# Mutations in a minibinder against a putative tagatose-6-phosphate isomerase

The target was a putative tagatose-6-phosphate ketose/aldose isomerase.

Target sequence: MTDKDPLAKWATWREIHAQPDIWDVWGHRFSEGRIRSWIAGLGVNEVWFTGAGTSAYIGDILVAALEGQGGPRLRSIPSTDIVARPHAFLSADARPLVVSFGRSGNSAESLGVLDALDALAPNAPRLNITCNAKGALATRPAPGPQEVVLLPDATHDAGFAMTSSFSTMYLTALALFGPPCDLSERLRDLSDALRDTLTVYAGAVGDLPERAVFVGSGPLAFAAREAALKVMELSAGQIPALWDSTLGFRHGPKSFVRGDTAITVFLSSEPHAARYDADLVAELRSQFPKARVTTVGPGGDIAVPAPNGDAWAAPVLVAYAQIAAVKWSQALGLGVDDPFAGQGTLSRVVSGVKLYPVAK

Starting binder sequence: ERRHRYDPDLLAFLRERLRERRERRERRGDDDDSADDRIFKFLISEALRSVAGDDEEDRADRREFMSLDSLEEREDLLEELGRR

This is the structural model for those sequences.
Amino acid sequence: MTDKDPLAKWATWREIHAQPDIWDVWGHRFSEGRIRSWIAGLGVNEVWFTGAGTSAYIGDILVAALEGQGGPRLRSIPSTDIVARPHAFLSADARPLVVSFGRSGNSAESLGVLDALDALAPNAPRLNITCNAKGALATRPAPGPQEVVLLPDATHDAGFAMTSSFSTMYLTALALFGPPCDLSERLRDLSDALRDTLTVYAGAVGDLPERAVFVGSGPLAFAAREAALKVMELSAGQIPALWDSTLGFRHGPKSFVRGDTAITVFLSSEPHAARYDADLVAELRSQFPKARVTTVGPGGDIAVPAPNGDAWAAPVLVAYAQIAAVKWSQALGLGVDDPFAGQGTLSRVVSGVKLYPVAK
Amino acid sequence: ERRHRYDPDLLAFLRERLRERRERRERRGDDDDSADDRIFKFLISEALRSVAGDDEEDRADRREFMSLDSLEEREDLLEELGRR
């Protein structure tokens, strides 16, 4: 990315392009072994990934990516569900670690989860992963064990949409809860892959579509959910965007396809799933000749290798939607960094809303 | 025994990343020290932490790092810090 790129005026565009360097530096800086040892010493039988919006979708990707491995049961429980139904999630024998994701660390539902834990499970350990050293997730004391993972300040995205905050929070949690790896080497390799791919993405994104669809298998279905959200947010809702699992899409949600629809299929690195990916792609191209079907991933129209599996490739694949959403936002004449400016209907941080006391 | 203020492996890592960035900019024909390096420079500066942790001397080193005019001067500062 250069100063001459007309999109470089947008903080969101610069934040997307900062991801390779952020991941590389983070891989050298982050002491994941210390946090893994702390987690192992807790004796928990569950891990709850919590957050709202993009911060909730991180948990969905992680659970799908890591199900079937041993250890504590991993659960994705959005902060919005905990706030609305705080008594619903604790069984008598649950001993959870509660993981809170938050860019600002100050959203109403992030605070509401902490309030519910203070009231109902004060001794439950907490792991807060946040981009803001001054936010409540970083600064608020807990009555029980707590760790804070503070991401580089560069991940505290100034733009409305979470981009580098999303990918760096996700990769941090994947490193902590997935199989051990050489994280500095892993994140260097992903940094190089994304740097090489971002220019290809910028050239490959087509004109403004009427609608967008993102699909993928397993963890990539929830990467597709994040991808669809970026298009909706950055287009200020002017581009309807749908997500689904690849095979789930043909069970009704395929009815969404009309005219000039941009359909992105995130391709799995798993050979069994990849065969179904290919089948759906062929079906979509045959049935919807006016739609633009793009495959992104191993052997795709946009080739993105996944040598360490789909979980590690997911943020590289989501970056396609980040690039596309900015370009389409610009084409609509929107303020990319604040697409809802002048509307007052949506802000980058949900705050100042009423929270009700949690009854013990 | 003389104790390094900074971990030599950290400084070597940061210097290499500055060099790689400078080389990429040169291949594009961009001037060194451009405004679009701002996020990168801050990211590197934030990673610069002494063995003892974040104190006023660390913050002064990071302020000096940010004040320089070029990536090459920043590489030179990190080399100098490794000699202290």

Nothing was measured in the laboratory; all structures and effects on binding are computed predictions.

## The two contact helices

Variant 1 changed binder Phe13 to Asn and Asp36 to Lys. Phe13, in helix 1, had rested against target Asp24, Val25 and His28, while Asp36, in helix 2, had hydrogen-bonded with target Asp3 despite their like charges. After these mutations, the predicted affinity was far lower, and the starting design remained the current lead. The variant could not be placed reliably on the target. Loss of the aromatic ring may have outweighed any relief of charge repulsion, although neither mutation was tested alone.

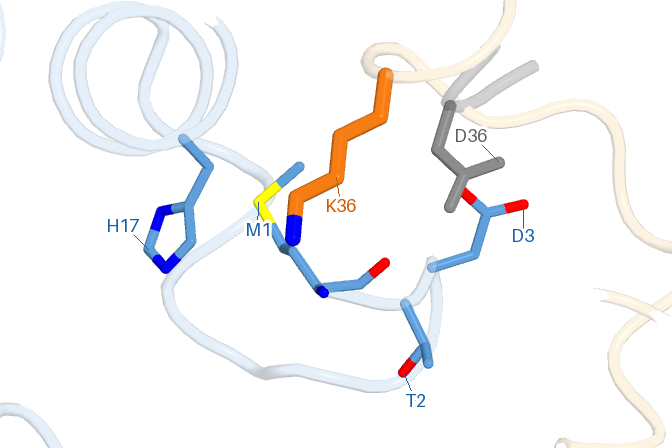
Asp36 to Lys, overlaid on the starting pose, with the old side chain in gray, the new one in orange, and target Met1, Thr2, Asp3 and His17 in blue. The close-ups each come from a single predicted structure, whose polar contacts are dashed; only those that persist from model to model count as bonds in the text.

Variant 2 changed Phe42 to Ser and Glu46 to Phe in helix 2. Phe42 had touched target Asp153; Glu46 had lain against target Pro152 and Asp153 and hydrogen-bonded to the latter's backbone. With these mutations engineered in, the binder was predicted to be an essentially unchanged partner, and they were not kept. Ser42 made no lasting contact, and Phe46 leaned on target Pro152. Neither the ring at 42 nor the hydrogen bond at 46 seemed essential, though the new packing may have offset their loss.

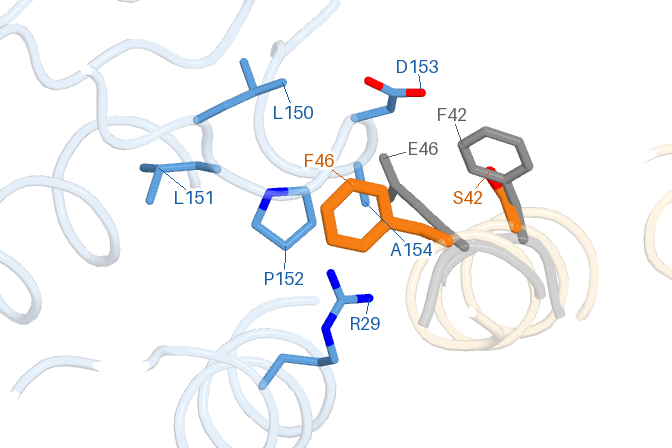
Phe42 to Ser and Glu46 to Phe, with target Arg29 and Leu150 through Ala154.

Variant 3 combined Asp30 to Leu, Phe40 to Lys and Glu46 to Trp. Loop residue Asp30 had grazed target Thr2, Phe40 in helix 2 had covered target Asp21, and Glu46 had met target Pro152 and Asp153. Due to these mutations, the modelled interaction was severely undermined, and the starting design was retained. No dependable pose emerged, leaving the cause unresolved.

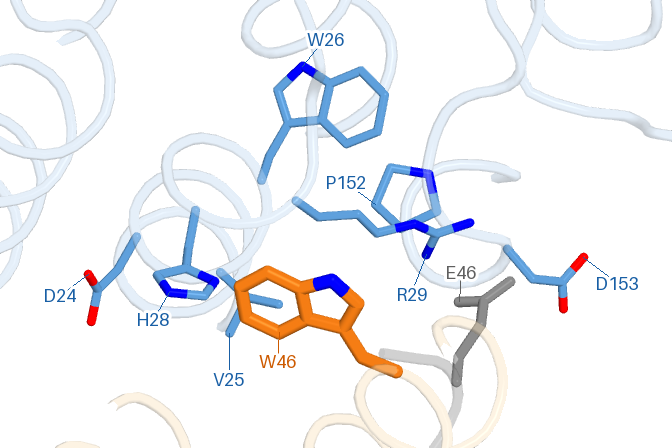
Glu46 to Trp, overlaid on the starting pose near target Val25, Arg29, Pro152 and Asp153.

## Helix 2 beside target Pro152 and Asp153

Variant 4 changed Glu46 to Asp and Phe65 to Tyr. Glu46 had contacted target Pro152 and Asp153, whereas Phe65, in helix 3, had no stable target contact. Relative to the current lead, predicted binding improved, and both mutations were carried forward. Asp46 kept the hydrogen bond to the target Asp153 backbone, binder Leu43 gained contact with target Ala154, and Tyr65 stayed off the interface. The shorter acid may have held that bond with less flexibility, but an indirect contribution from Tyr65 could not be excluded.

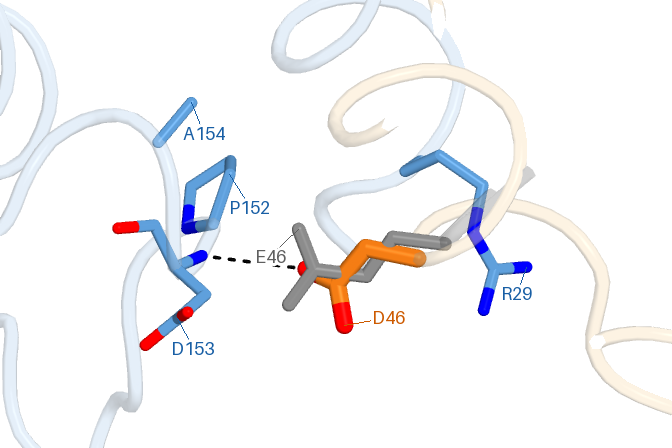
Glu46 to Asp, with target Arg29, Pro152, Asp153 and Ala154.

Variant 5 changed Phe13 to His, Leu43 to Val and Asp46 to His. Phe13 had covered target Asp24, Val25 and His28; Leu43 had spanned target Asp21, Ile22, Val25, Pro152 and Ala154; and Asp46 had bonded to the target Asp153 backbone. After these mutations, the computed affinity was much lower, and the variant was dropped. In a shifted pose, His13 hydrogen-bonded to target Asp24 and His28 but left Val25. Val43 no longer reached target Pro152 or Ala154, and His46 touched target Asp153 and Ala154 without the backbone bond. The new polar contacts apparently did not repay the lost nonpolar packing.

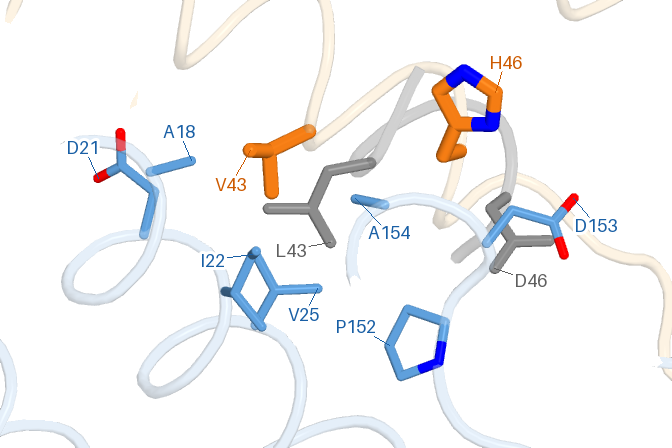
Leu43 to Val and Asp46 to His, with target Asp21, Ile22, Val25 and Pro152 through Ala154.

Variant 6 changed Arg17 to Asp, Leu43 to Arg and Asp46 to Ser. Arg17, in helix 1, had formed a salt bridge with target Asp24; Leu43 had sat among target Ile22, Val25 and Pro152; and Asp46 had bonded to target Asp153. Once these mutations were built in, the binder was predicted to be a far looser partner, and the current lead stood. No trustworthy complex was obtained. Plausibly, Asp17 repelled target Asp24, and Arg43 brought charge into a largely nonpolar site.

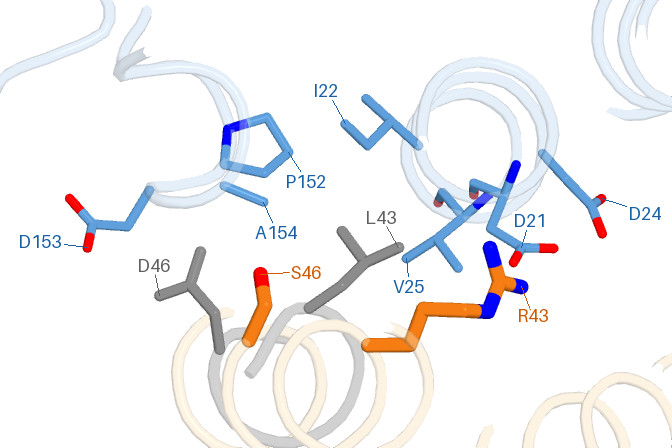
Leu43 to Arg and Asp46 to Ser, overlaid on the current lead's pose near target Ile22, Val25, Pro152 and Asp153.

## Around the target's N-terminus

Variant 7 changed Ser34 to Thr, Ala35 to Ile and Ala47 to Ser. Loop residue Ser34 had contacted target Asp3; in helix 2, Ala35 had brushed target Arg14, and Ala47 had rested on target Arg29. Against the current lead, modelled binding improved, and this variant took its place. Ile35 packed against target Met1, Asp3 and Arg14, and its backbone hydrogen-bonded to Asp3, while Thr34 and Ser47 made only glancing contacts. Binder Leu10, Leu14 and Asp36 gained contacts with target His28, Val25 and Met1, respectively, although binder Glu20 lost its salt bridge to target Arg188. The larger Ile35 probably filled unused space, but its effect was not isolated.

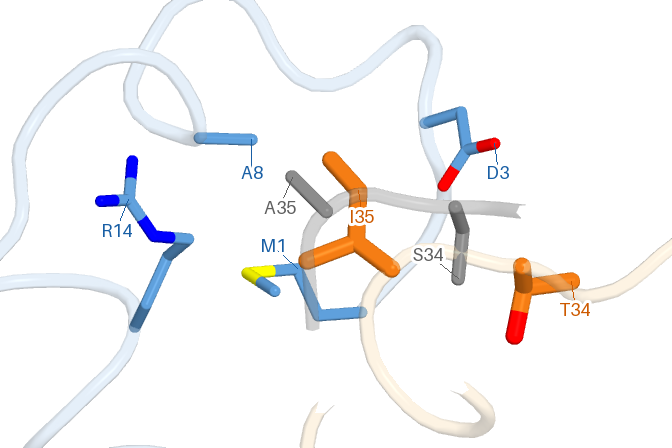
Ala35 to Ile and Ser34 to Thr, with target Met1, Asp3, Ala8 and Arg14.

Variant 8 changed Asp33 to Glu and Ser70 to Thr in loops, and Gly82 to Ala in helix 4. Only Asp33 had reached the target, lightly, at Asp3. For this variant, predicted binding persisted about unchanged, and the mutations were not adopted. Glu33 still only skimmed target Asp3 and the others made no sustained contact, consistent with peripheral positions tolerating conservative changes.

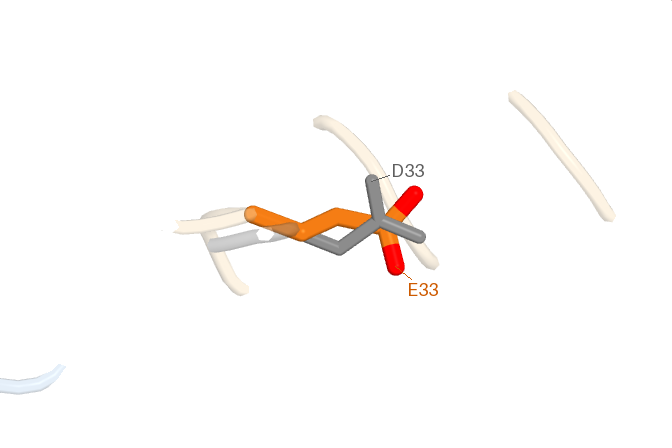
Asp33 to Glu, with no target residue near enough to be drawn.

## Facing the target helix from Asp21 to Arg29

Variant 9 changed binder Arg21 to Trp, Asp36 to Val and Leu43 to Tyr. Arg21, in helix 1, had formed a salt bridge with target Asp21; Asp36 had bonded to the target Met1 backbone; and Leu43 had nestled among target Asp21, Ile22, Val25 and Pro152. After these mutations, the expected affinity was far lower, and none was kept. The binding geometry was too uncertain to assign contacts. Tyrosine may have crowded the leucine's site, and tryptophan could not supply the lost charge.

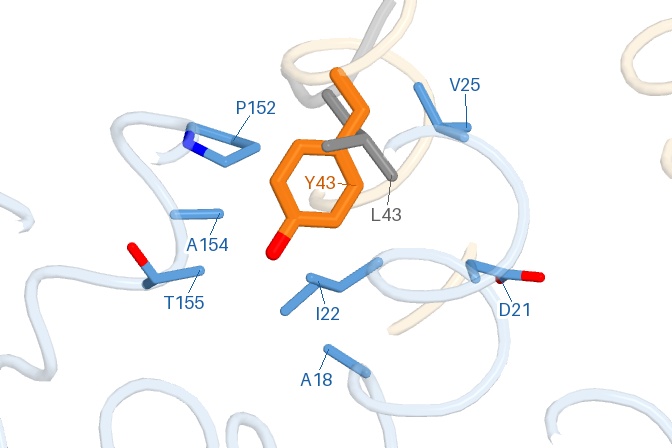
Leu43 to Tyr, with target Ala18, Asp21, Ile22, Val25 and Pro152.

Variant 10 changed Phe13 to His, Arg17 to Asn and Phe40 to Lys. Phe13 had lain across target Asp24, Val25 and His28, Arg17 had paired with target Asp24, and Phe40 had covered target Asp21. With these mutations engineered in, the binder was modelled as a looser partner, and the current lead was retained. His13 again traded contact with target Val25 for hydrogen bonds, and Asn17 reduced its salt bridge to a hydrogen bond. Lys40 formed a salt bridge with target Asp21, but binder Arg21 lost its own, suggesting that the added charge merely displaced an existing partner.

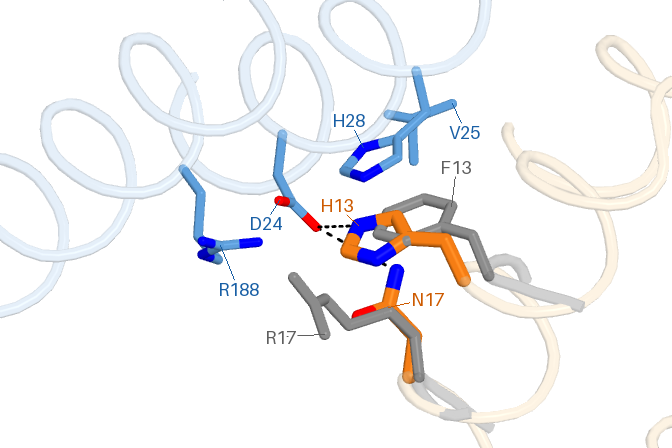
Phe13 to His and Arg17 to Asn, with target Asp24, Val25, His28 and Arg188.

Variant 11 changed Thr34 to Asp, Ser47 to Ala and Arg49 to Ser. Thr34 had grazed target Asp3, Ser47 had brushed target Val25 and Arg29, and loop residue Arg49 had sat near the like-charged target Arg29. These mutations left the computed interaction essentially undisturbed and were not carried forward. Asp34 skimmed target Met1, while Ser49 and the Ala47 backbone hydrogen-bonded to target Arg29. Binder Leu10, Leu14 and Ile35 lost contacts, however, so gains and losses may have cancelled.

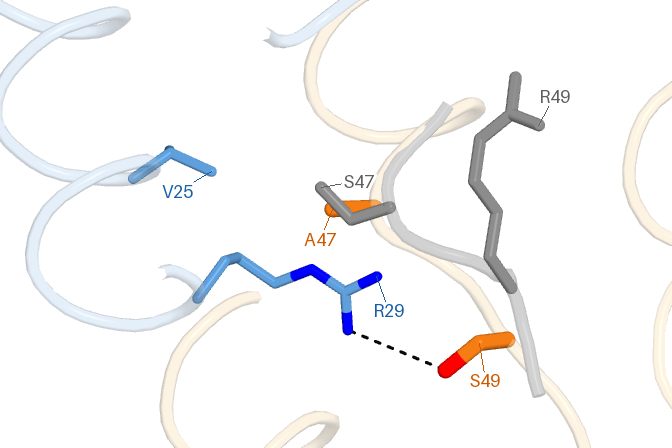
Ser47 to Ala and Arg49 to Ser, with target Val25 and Arg29.

Variant 12 changed binder Arg21 to His and Asp69 to Pro. Arg21 had paired with target Asp21, while loop residue Asp69 had no persistent contact. Relative to the current lead, predicted binding deteriorated, and the variant was set aside. Neither new residue engaged the target, and binder Leu10 and Leu14 lost packing, although binder Glu20 regained its bridge to target Arg188. Losing the salt bridge at 21 was a likely cause, though proline might also have affected the binder's fold.

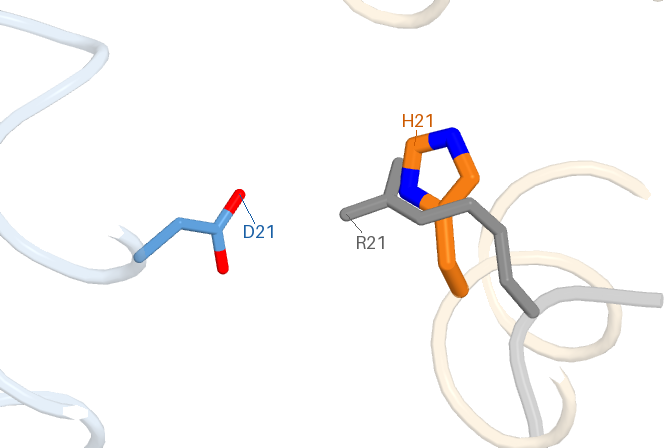
Binder Arg21 to His, with target Asp21.

Variant 13 changed Leu10 to Tyr, Phe13 to Asn and Phe40 to Tyr. Leu10, in helix 1, had touched target His28 and Arg29; Phe13 had covered target Asp24, Val25 and His28; and Phe40 had met target Asp21. After these mutations, the predicted affinity was much lower, and the current lead stood. Tyr10 scarcely reached target His28, Asn13 contacted only that residue, and binder Leu14 left target Val25. Because Tyr40 preserved its contact, weakened packing along helix 1 seemed the likelier explanation.

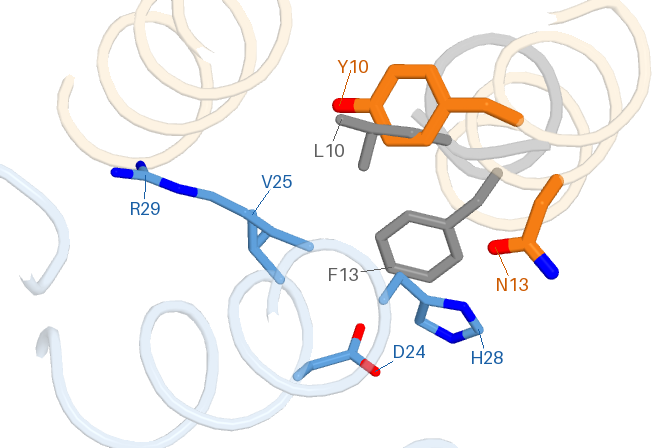
Phe13 to Asn and Leu10 to Tyr, with target Asp24, Val25, His28 and Arg29.

## The whole interface

Variant 7 was the best design overall, with a confidently modelled interface and better predicted binding than the start. It carried Ser34 to Thr, Ala35 to Ile, Glu46 to Asp, Ala47 to Ser and Phe65 to Tyr.

Final binder sequence: ERRHRYDPDLLAFLRERLRERRERRERRGDDDDTIDDRIFKFLISDSLRSVAGDDEEDRADRREYMSLDSLEEREDLLEELGRR

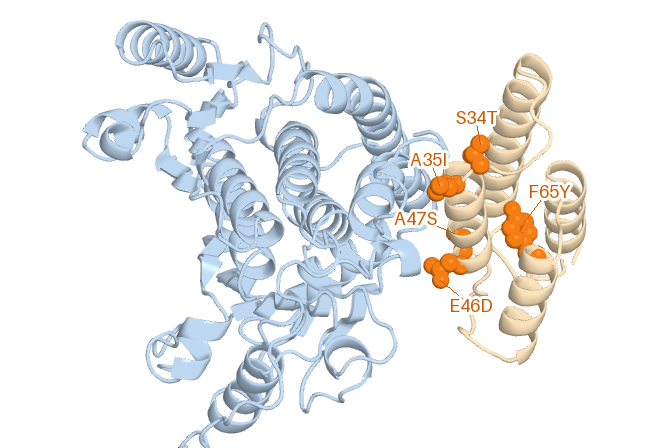
The final complex, with the target in pale blue, the binder in pale orange, and side chains that differ from the start as orange spheres.

The predictions favored a nonpolar center around target Val25: an aromatic ring at binder position 13, leucines at 10 and 14, and a leucine at 43 reaching target Ile22 and Pro152. Beside it, they favored binder Arg17 and Arg21 opposite target Asp24 and Asp21, with binder Phe40 against the latter. Along helix 2, the preferred design had a bulky aliphatic residue at 35, joining binder Ile39 on target Arg14, and a short acid at 46, bonded to the target Asp153 backbone and paired with target Arg29.

Because mutations always came in groups, these assignments remained inferences. The predictions disfavored combinations that made binder position 13 polar, removed the positive charge at 17 or 21, put lysine at 40, or gave 43 a smaller, bulkier or charged side chain.